# Reading a nanobody interface on a winged helix-turn-helix protein

A glutamate sits on a loop of our target, a winged helix-turn-helix domain-containing protein, its negative charge close to a patch of leucines and isoleucines. What should a binder offer such a mixed surface?

The target sequence is: MNDNPNIQESESQCKRILAYLLNGSRITSLEALRLFGCMRLASRISDLRKSHPEIKFKATRVETTTGKRVAQYYIESIQ

The starting binder, a nanobody of 113 residues, is: QVQLQESGGGLVQPGGSLRLSCAASGTGANLIYAGWYRQAPGKERELVASIIVNGSTYYAESVEGRFTISRDNVKNTLYLQMNSLKPEDTAMYYCRDFLNDSWGQGTQVTVSS

In silico complex, binder last:
Amino acid sequence: MNDNPNIQESESQCKRILAYLLNGSRITSLEALRLFGCMRLASRISDLRKSHPEIKFKATRVETTTGKRVAQYYIESIQ
Amino acid sequence: QVQLQESGGGLVQPGGSLRLSCAASGTGANLIYAGWYRQAPGKERELVASIIVNGSTYYAESVEGRFTISRDNVKNTLYLQMNSLKPEDTAMYYCRDFLNDSWGQGTQVTVSS
């Protein structure tokens, strides 16, 4: 199985996720999958931290309707 | 493709004011995260001010209290109000869309007696 992601797809996902977060939204992995086809949200957030060191991305833990605790990302501040 | 066009530069006396405008157009041109840079001859381009769609702003220490960045969502335009201008503010001013990594061509501001 070829696990290499499409670099253009990763960059497109980063832009869409960043725009979503900049508009004041928060995002979980399920939402990233549903909205943007992103299967690796933590990796995209890591990419965004590197490309935008001035933005402070934070994660908090939230409970799903099934009782699972998952990460939810948001922008805390821009320095 | 995002296109940015600056305007409003010119020659002004020390202590004067100017208002720069940056009109954004093209696919994805919504100025969600945008700002102003400046570059004086022989110097590196420096960030002057930035704003995000939620209203949060950043200002370089050298301009804080004198310059105000704002956006007009309806006109899709970014503004820089520059008050109490000093000769040190003389530079080419550039608009940047950080989300799309796009730049305008610049507008010259010259502060001279």

Numbering runs sequentially along each chain rather than by an antibody scheme. Every structure and every change in binding here is computed, and none is measured in a laboratory.

The target site includes helical K15, L18, A19, L22 and N23, strand residues I55 and I75 to I78, and loop residues H52, E54 and Q79. Each round makes a replacement in the parent sequence, the best design so far, and is compared with it.

## I52M

Binder I52, in CDR2, rests against target L22 and I78. With methionine there, would you call the result a stronger or weaker binder?

Weaker, by prediction, and the complex cannot be placed reliably. Methionine is also hydrophobic, but its flexible, unbranched chain may fill this space less snugly.

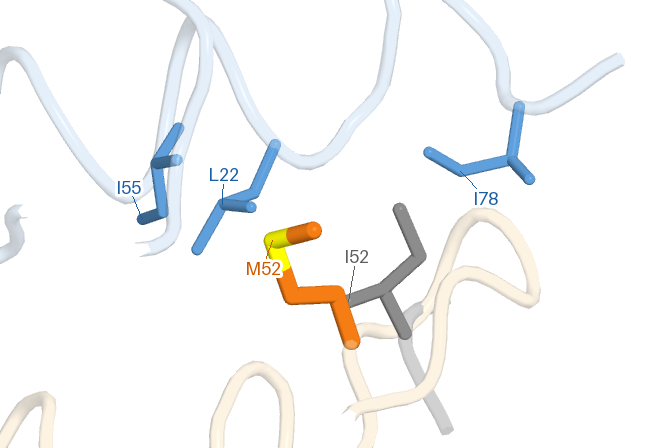
Binder I52M near target L22, I55 and I78, with the old side chain gray, the new one orange and target residues blue. Throughout, dashed lines are the polar contacts of just the one model drawn; only those that persist from model to model count as bonds in the text.

## N54M

Binder N54, also in CDR2, only grazes target L22. What would you expect methionine to do to binding strength, if anything?

Probably nothing, the prediction says, so the parent sequence stays. M54 reaches target N23 and G24, but these contacts apparently add little.

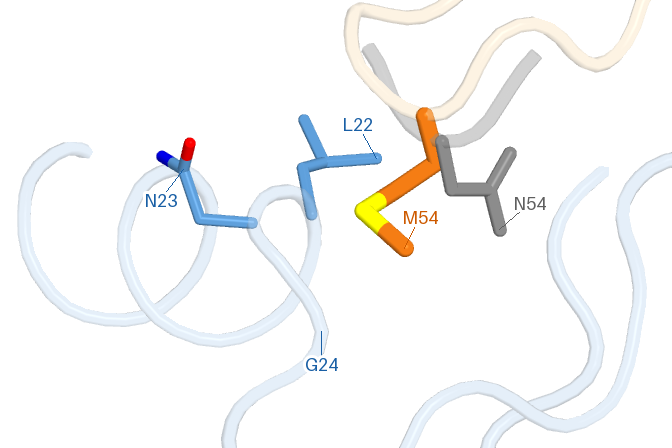
Binder N54M near target L22, N23 and G24.

## Y33L

Binder Y33, in CDR1, lies against target L22, E54, I55 and I78, and hydrogen-bonds to E54. Evaluate leucine here: better binder, worse binder, or equivalent?

A worse binder is predicted, with no dependable pose. Leucine keeps the hydrophobic character, but probably lacks the reach of the ring and has no hydroxyl for the glutamate.

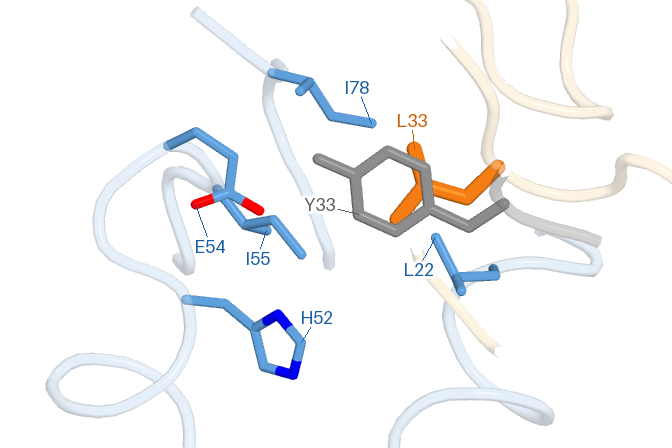
Binder Y33L near target L22, H52, E54, I55 and I78.

## N54L

Return to binder N54 and its light touch on target L22. Does leucine make a stronger or weaker binder?

Weaker in the prediction, and the docking becomes uncertain. Since methionine is tolerated, hydrophobicity alone is an unlikely cause, and the starting contacts do not explain the difference.

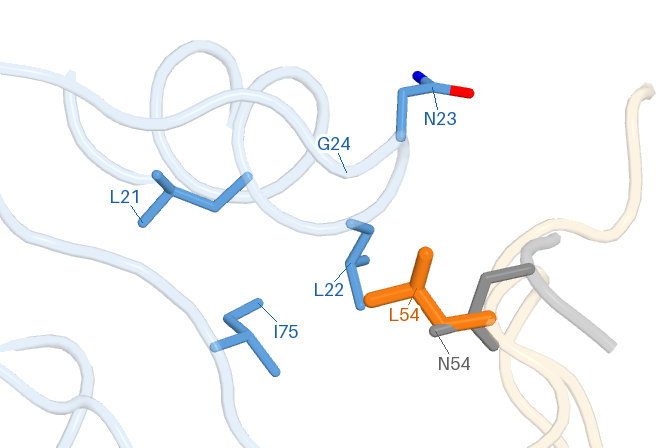
Binder N54L near target L21, L22, N23, G24 and I75.

## I52F

Binder I52 bridges target L22 and I78. What do you expect an aromatic ring to do to binding?

Probably weaken it, according to the modelling, which finds no convincing arrangement. Phenylalanine may be too broad for a space that suits isoleucine.

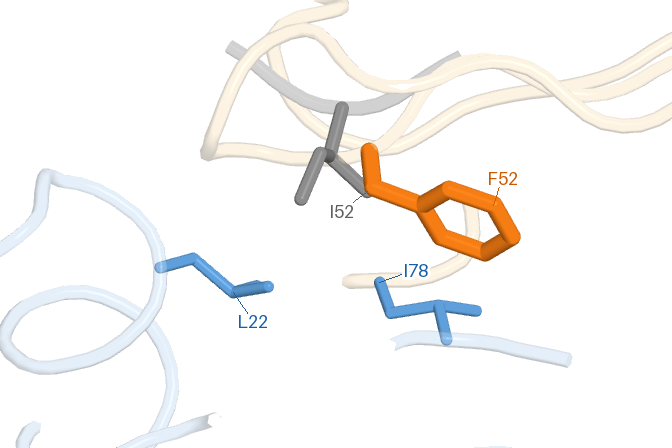
Binder I52F, laid onto the earlier design's pose, near target L22 and I78.

## I52E

Now glutamate takes the place of binder I52 between target L22 and I78. Better binder, worse, or equivalent?

Worse, as computed, again without a trustworthy pose. Burying a carboxylate between hydrocarbon side chains would strip away its water and offer no partner in return.

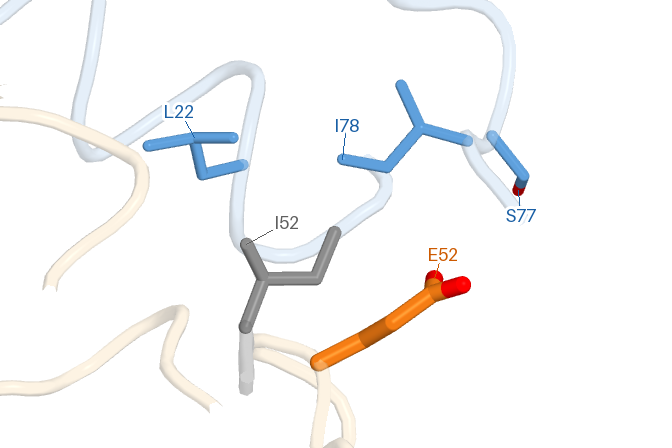
Binder I52E near target L22, S77 and I78.

## L99D

Binder L99, in CDR3, nestles against K15, L18 and A19 of the target helix. With aspartate there, is the binder stronger or weaker?

It is predicted to be weaker, and its position is unresolved. Aspartate could in principle pair with K15, but losing leucine's nonpolar cover over L18 and A19 probably matters more.

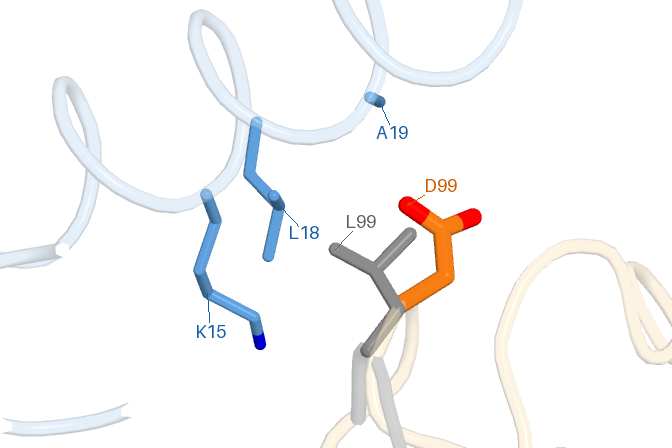
Binder L99D near target K15, L18 and A19.

## F98K

Next door, binder F98 hardly reaches target H52. What would you expect lysine to do to binding strength?

Strengthen it greatly, the prediction says, and F98K enters the parent sequence. K98 forms a salt bridge with target E54. Elsewhere, binder S56 gains a hydrogen bond to the backbone of target I78, and binder Y58 meets that same isoleucine. Pairing the charges seems to settle the whole nanobody, bringing CDR2 against the target's strand.

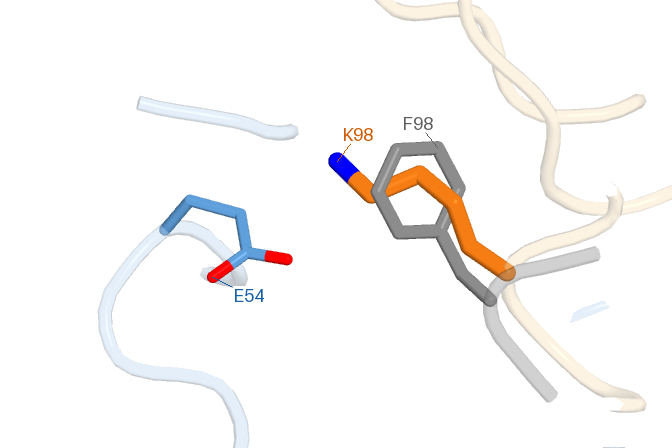
Binder F98K near target E54.

## I52N

Binder I52, the partner of target L22 and I78, becomes asparagine. Evaluate it: better, worse, or equivalent?

The predicted binder is far worse, with no reliable placement. Asparagine is close in size, but its amide suits hydrocarbon neighbours poorly. Taken with methionine, phenylalanine and glutamate, this suggests that both shape and hydrophobicity count.

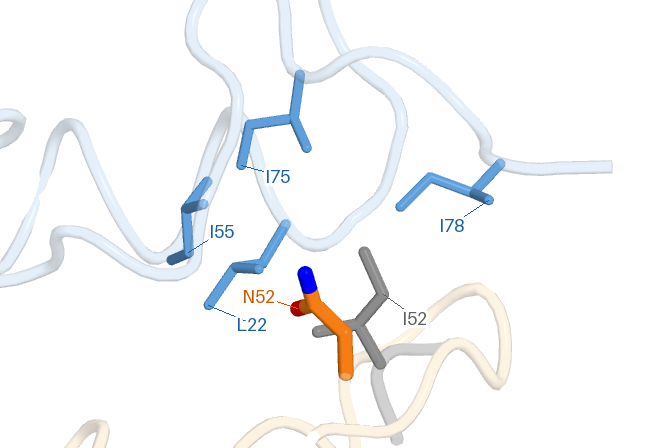
Binder I52N near target L22, I55, I75 and I78.

## S50G

Binder S50, in CDR2, just brushes target I78. If glycine removes its side chain, would you call the binder stronger or weaker?

Neither: predicted binding is comparable, and serine stays. G50 remains marginal to I78, while binder Y33 gains contact with target L18 and a hydrogen bond to target H52. The serine side chain appears to contribute little at this stage.

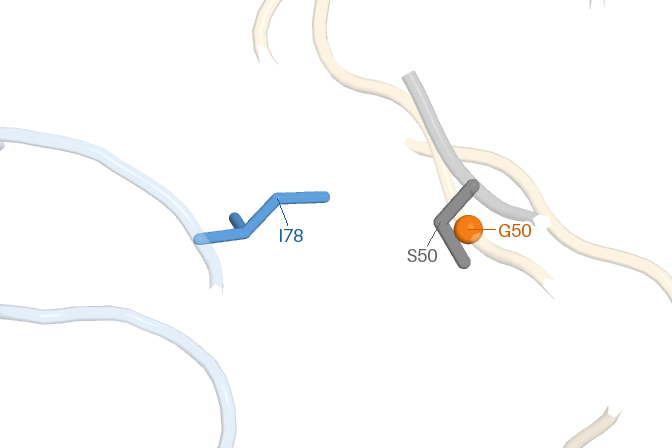
Binder S50G near target I78.

## Y33T

In the parent sequence, binder Y33 touches target L22, E54 and I55, with a hydrogen bond to E54. What should threonine do to binding?

The modelling expects it to weaken binding greatly, and leaves the pose in doubt. Threonine has a hydroxyl, but on a much shorter side chain. Like leucine, it probably cannot span the hydrophobic patch and the glutamate together.

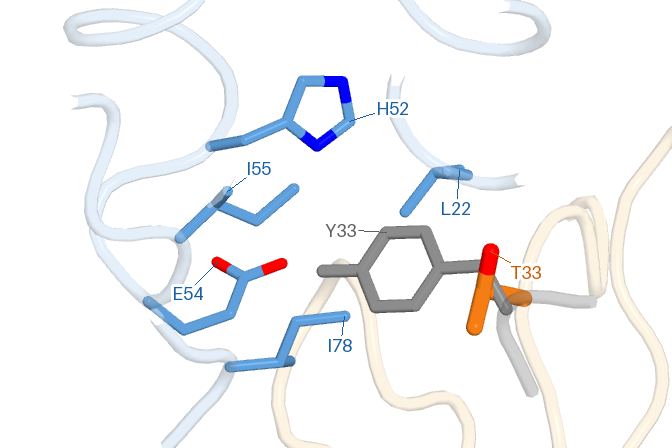
Binder Y33T near target L22, H52, E54, I55 and I78.

## S56F

Binder S56, in CDR2, sits against target S77 and hydrogen-bonds to the backbone of I78. With phenylalanine, is the binder better, worse, or equivalent?

Worse, by prediction. F56 holds no consistent contact with the target, and binder Y58 loses I78. A close approach to the backbone probably leaves little room for a ring.

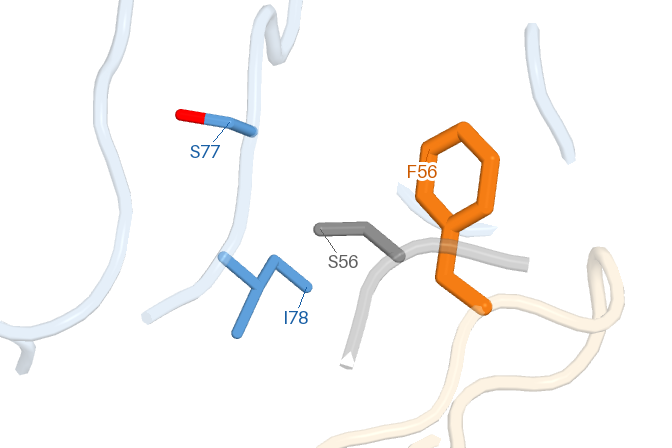
Binder S56F near target S77 and I78.

## L99W

Binder L99 covers target K15, L18 and A19. Would tryptophan make a stronger or weaker binder?

A far weaker one is predicted, and no pose can be trusted. Tryptophan offers more nonpolar surface, but its rigid double ring likely does not fit against this stretch of helix.

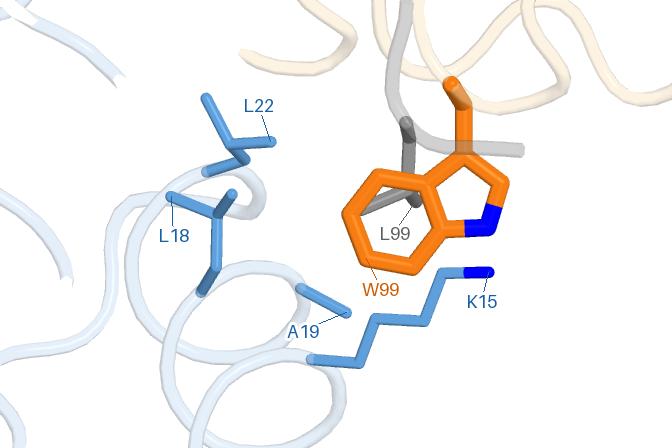
Binder L99W near target K15, L18, A19 and L22.

## Y58H

Binder Y58, in CDR2, leans on target I78 and Q79. What would you expect histidine to do, if anything?

Probably strengthen binding, the computation says, and Y58H joins the parent sequence. H58 touches the same residues, so the contacts do not explain the gain. A smaller polar ring may simply sit more comfortably at the target's chain end.

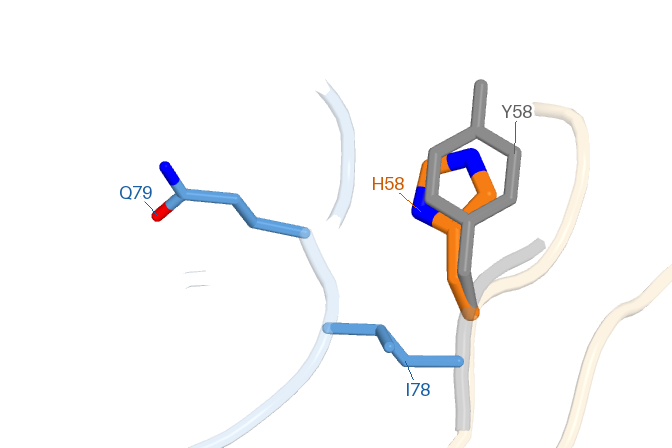
Binder Y58H near target I78 and Q79.

## S56N

Binder S56 still touches target S77 and bonds to the I78 backbone. Evaluate asparagine: better, worse, or equivalent?

Worse, in the prediction. N56 makes no lasting target contact, binder H58 loses I78, and the K98 salt bridge to target E54 disappears. Binder Y33 and V53 pick up target I78 and N23 respectively, which suggests a shifted pose. Since a polar amide and a nonpolar ring both fall short, serine's small size may be what matters.

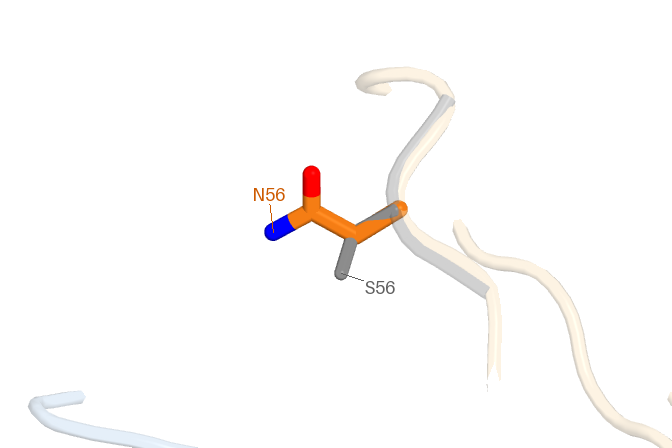
Binder S56N, with the old binder laid onto the new pose and no target residue close enough to be drawn.

## K98A

Binder K98 pairs with target E54. If it is trimmed to alanine, is the binder stronger or weaker?

Far weaker, as modelled. A98 scarcely meets target H52, and the salt bridge is gone. Binder V53 gains target N23, but binder Y33 loses I55, and S56 loses both S77 and its backbone bond to I78. The earlier gain therefore seems to come from lysine itself rather than from removing phenylalanine.

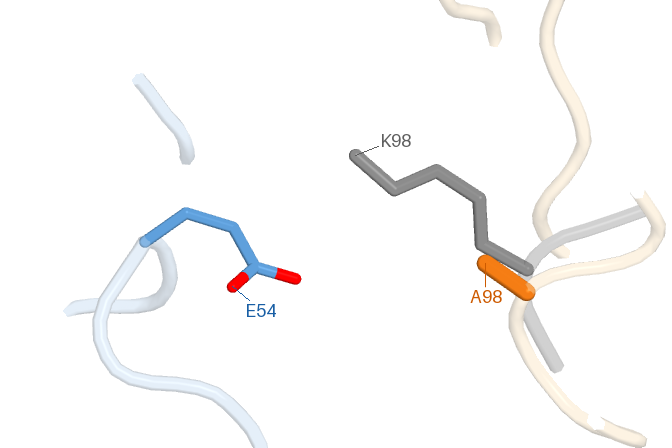
Binder K98A near target E54.

## V53L

Binder V53, in CDR2, only skims target L22 and N23. What do you expect leucine to do to binding strength?

The prediction is that it strengthens binding, and V53L is carried into the parent sequence. L53 settles against target N23, and binder Y33 gains a hydrogen bond to target H52, although binder I32 loses target A19. A modestly longer side chain probably closes a gap at the helix.

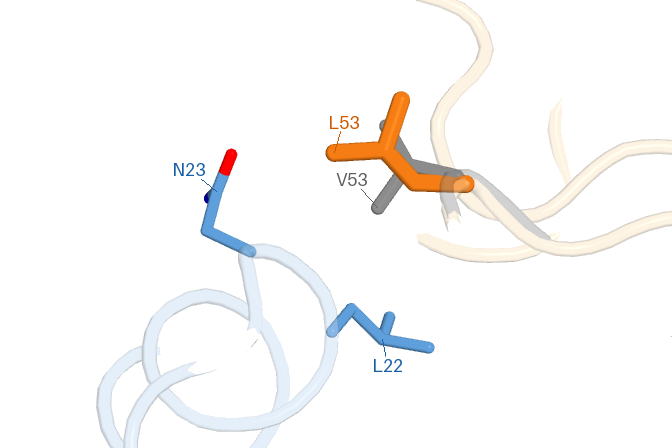
Binder V53L near target L22 and N23.

## L99I

Binder L99, against target K15, L18 and A19, becomes its isomer isoleucine. Better binder, worse, or equivalent?

Far worse, the computation says. I99 keeps K15 and A19 but trades L18 for L22, and binder I32 regains A19. Meanwhile binder Y33 loses its hydrogen bond to target H52, binder I52 loses S77, and binder N54 loses a hydrogen bond that the parent sequence makes to the target's E76 backbone. Branching nearer the main chain seems to put L18 out of reach and shift the interface.

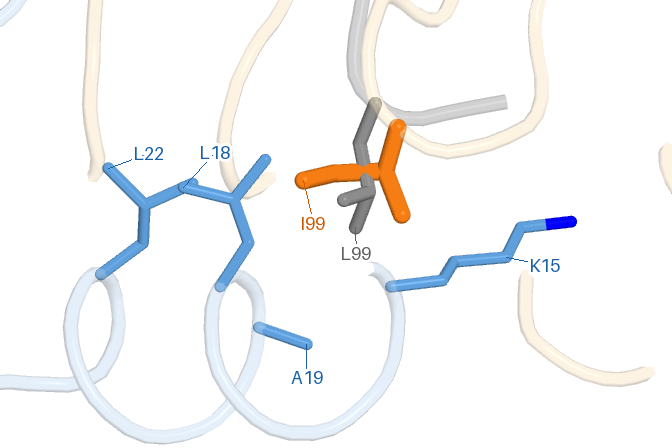
Binder L99I near target K15, L18, A19 and L22.

## L53F

Binder L53 rests against target N23. Would you call the phenylalanine version a stronger or weaker binder?

Far weaker, by prediction, so leucine stays. F53 spreads across target L22, N23 and G24, and binder L99 gains L22. However, binder Y33 parts from target H52, and the K98 salt bridge to target E54 breaks. The ring likely wins its local contacts by tilting the nanobody away from more valuable ones.

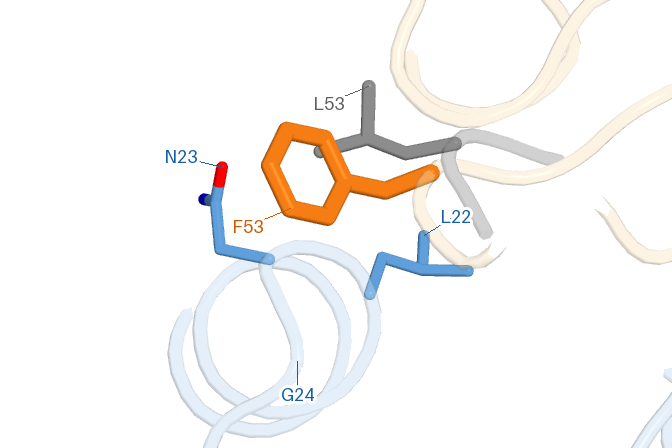
Binder L53F near target L22, N23 and G24.

## F98K/Y58H/V53L

The best design overall carries F98K/Y58H/V53L. It is predicted to bind far better than the starting nanobody, and its interface is modelled with confidence.

Its sequence is: QVQLQESGGGLVQPGGSLRLSCAASGTGANLIYAGWYRQAPGKERELVASIILNGSTHYAESVEGRFTISRDNVKNTLYLQMNSLKPEDTAMYYCRDKLNDSWGQGTQVTVSS

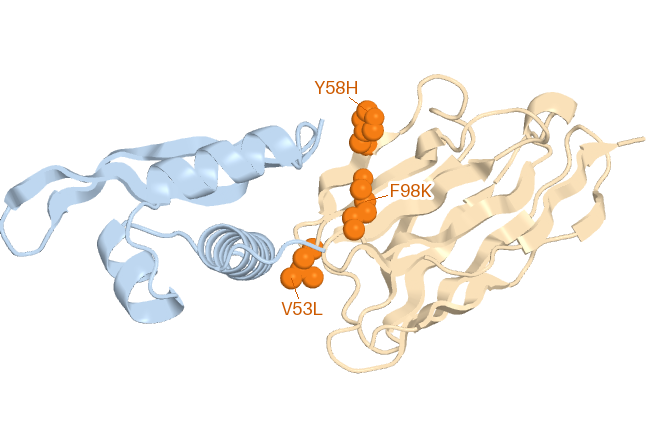
The whole final complex, with the target pale blue, the binder pale orange and the side chains that differ from the start as orange spheres.

So what does this target want? At target E54, the predictions favor a positive partner, binder K98, alongside a long aromatic side chain with a hydroxyl, binder Y33. That tyrosine hydrogen-bonds to target H52 and E54 while covering L22 and I55. Binder S50 also bonds to E54 in the final model, though it seemed dispensable earlier.

On the hydrophobic surface, they favor aliphatic side chains of particular shapes: isoleucine at binder 52 between target L22 and I78, and leucine at binder 99 against K15, L18 and A19. Leucine also does best of those tried at binder 53, beside target N23. Binder I32 against L22 and the N100 hydrogen bond to K15 complete this side, although neither is tested by replacement.

Along the target's strand, they favor a small serine at binder 56 for the I78 backbone and histidine at binder 58 beside I78 and Q79, with binder N54 bonding to the E76 backbone.

The predictions argue against polar or charged side chains at binder 52 and 99, bulky rings at 52, 53, 56 and 99, and shorter side chains at 33 and 98. Even a conservative replacement can cost a great deal, and added contact is a poor trade when it disturbs the network around target E54.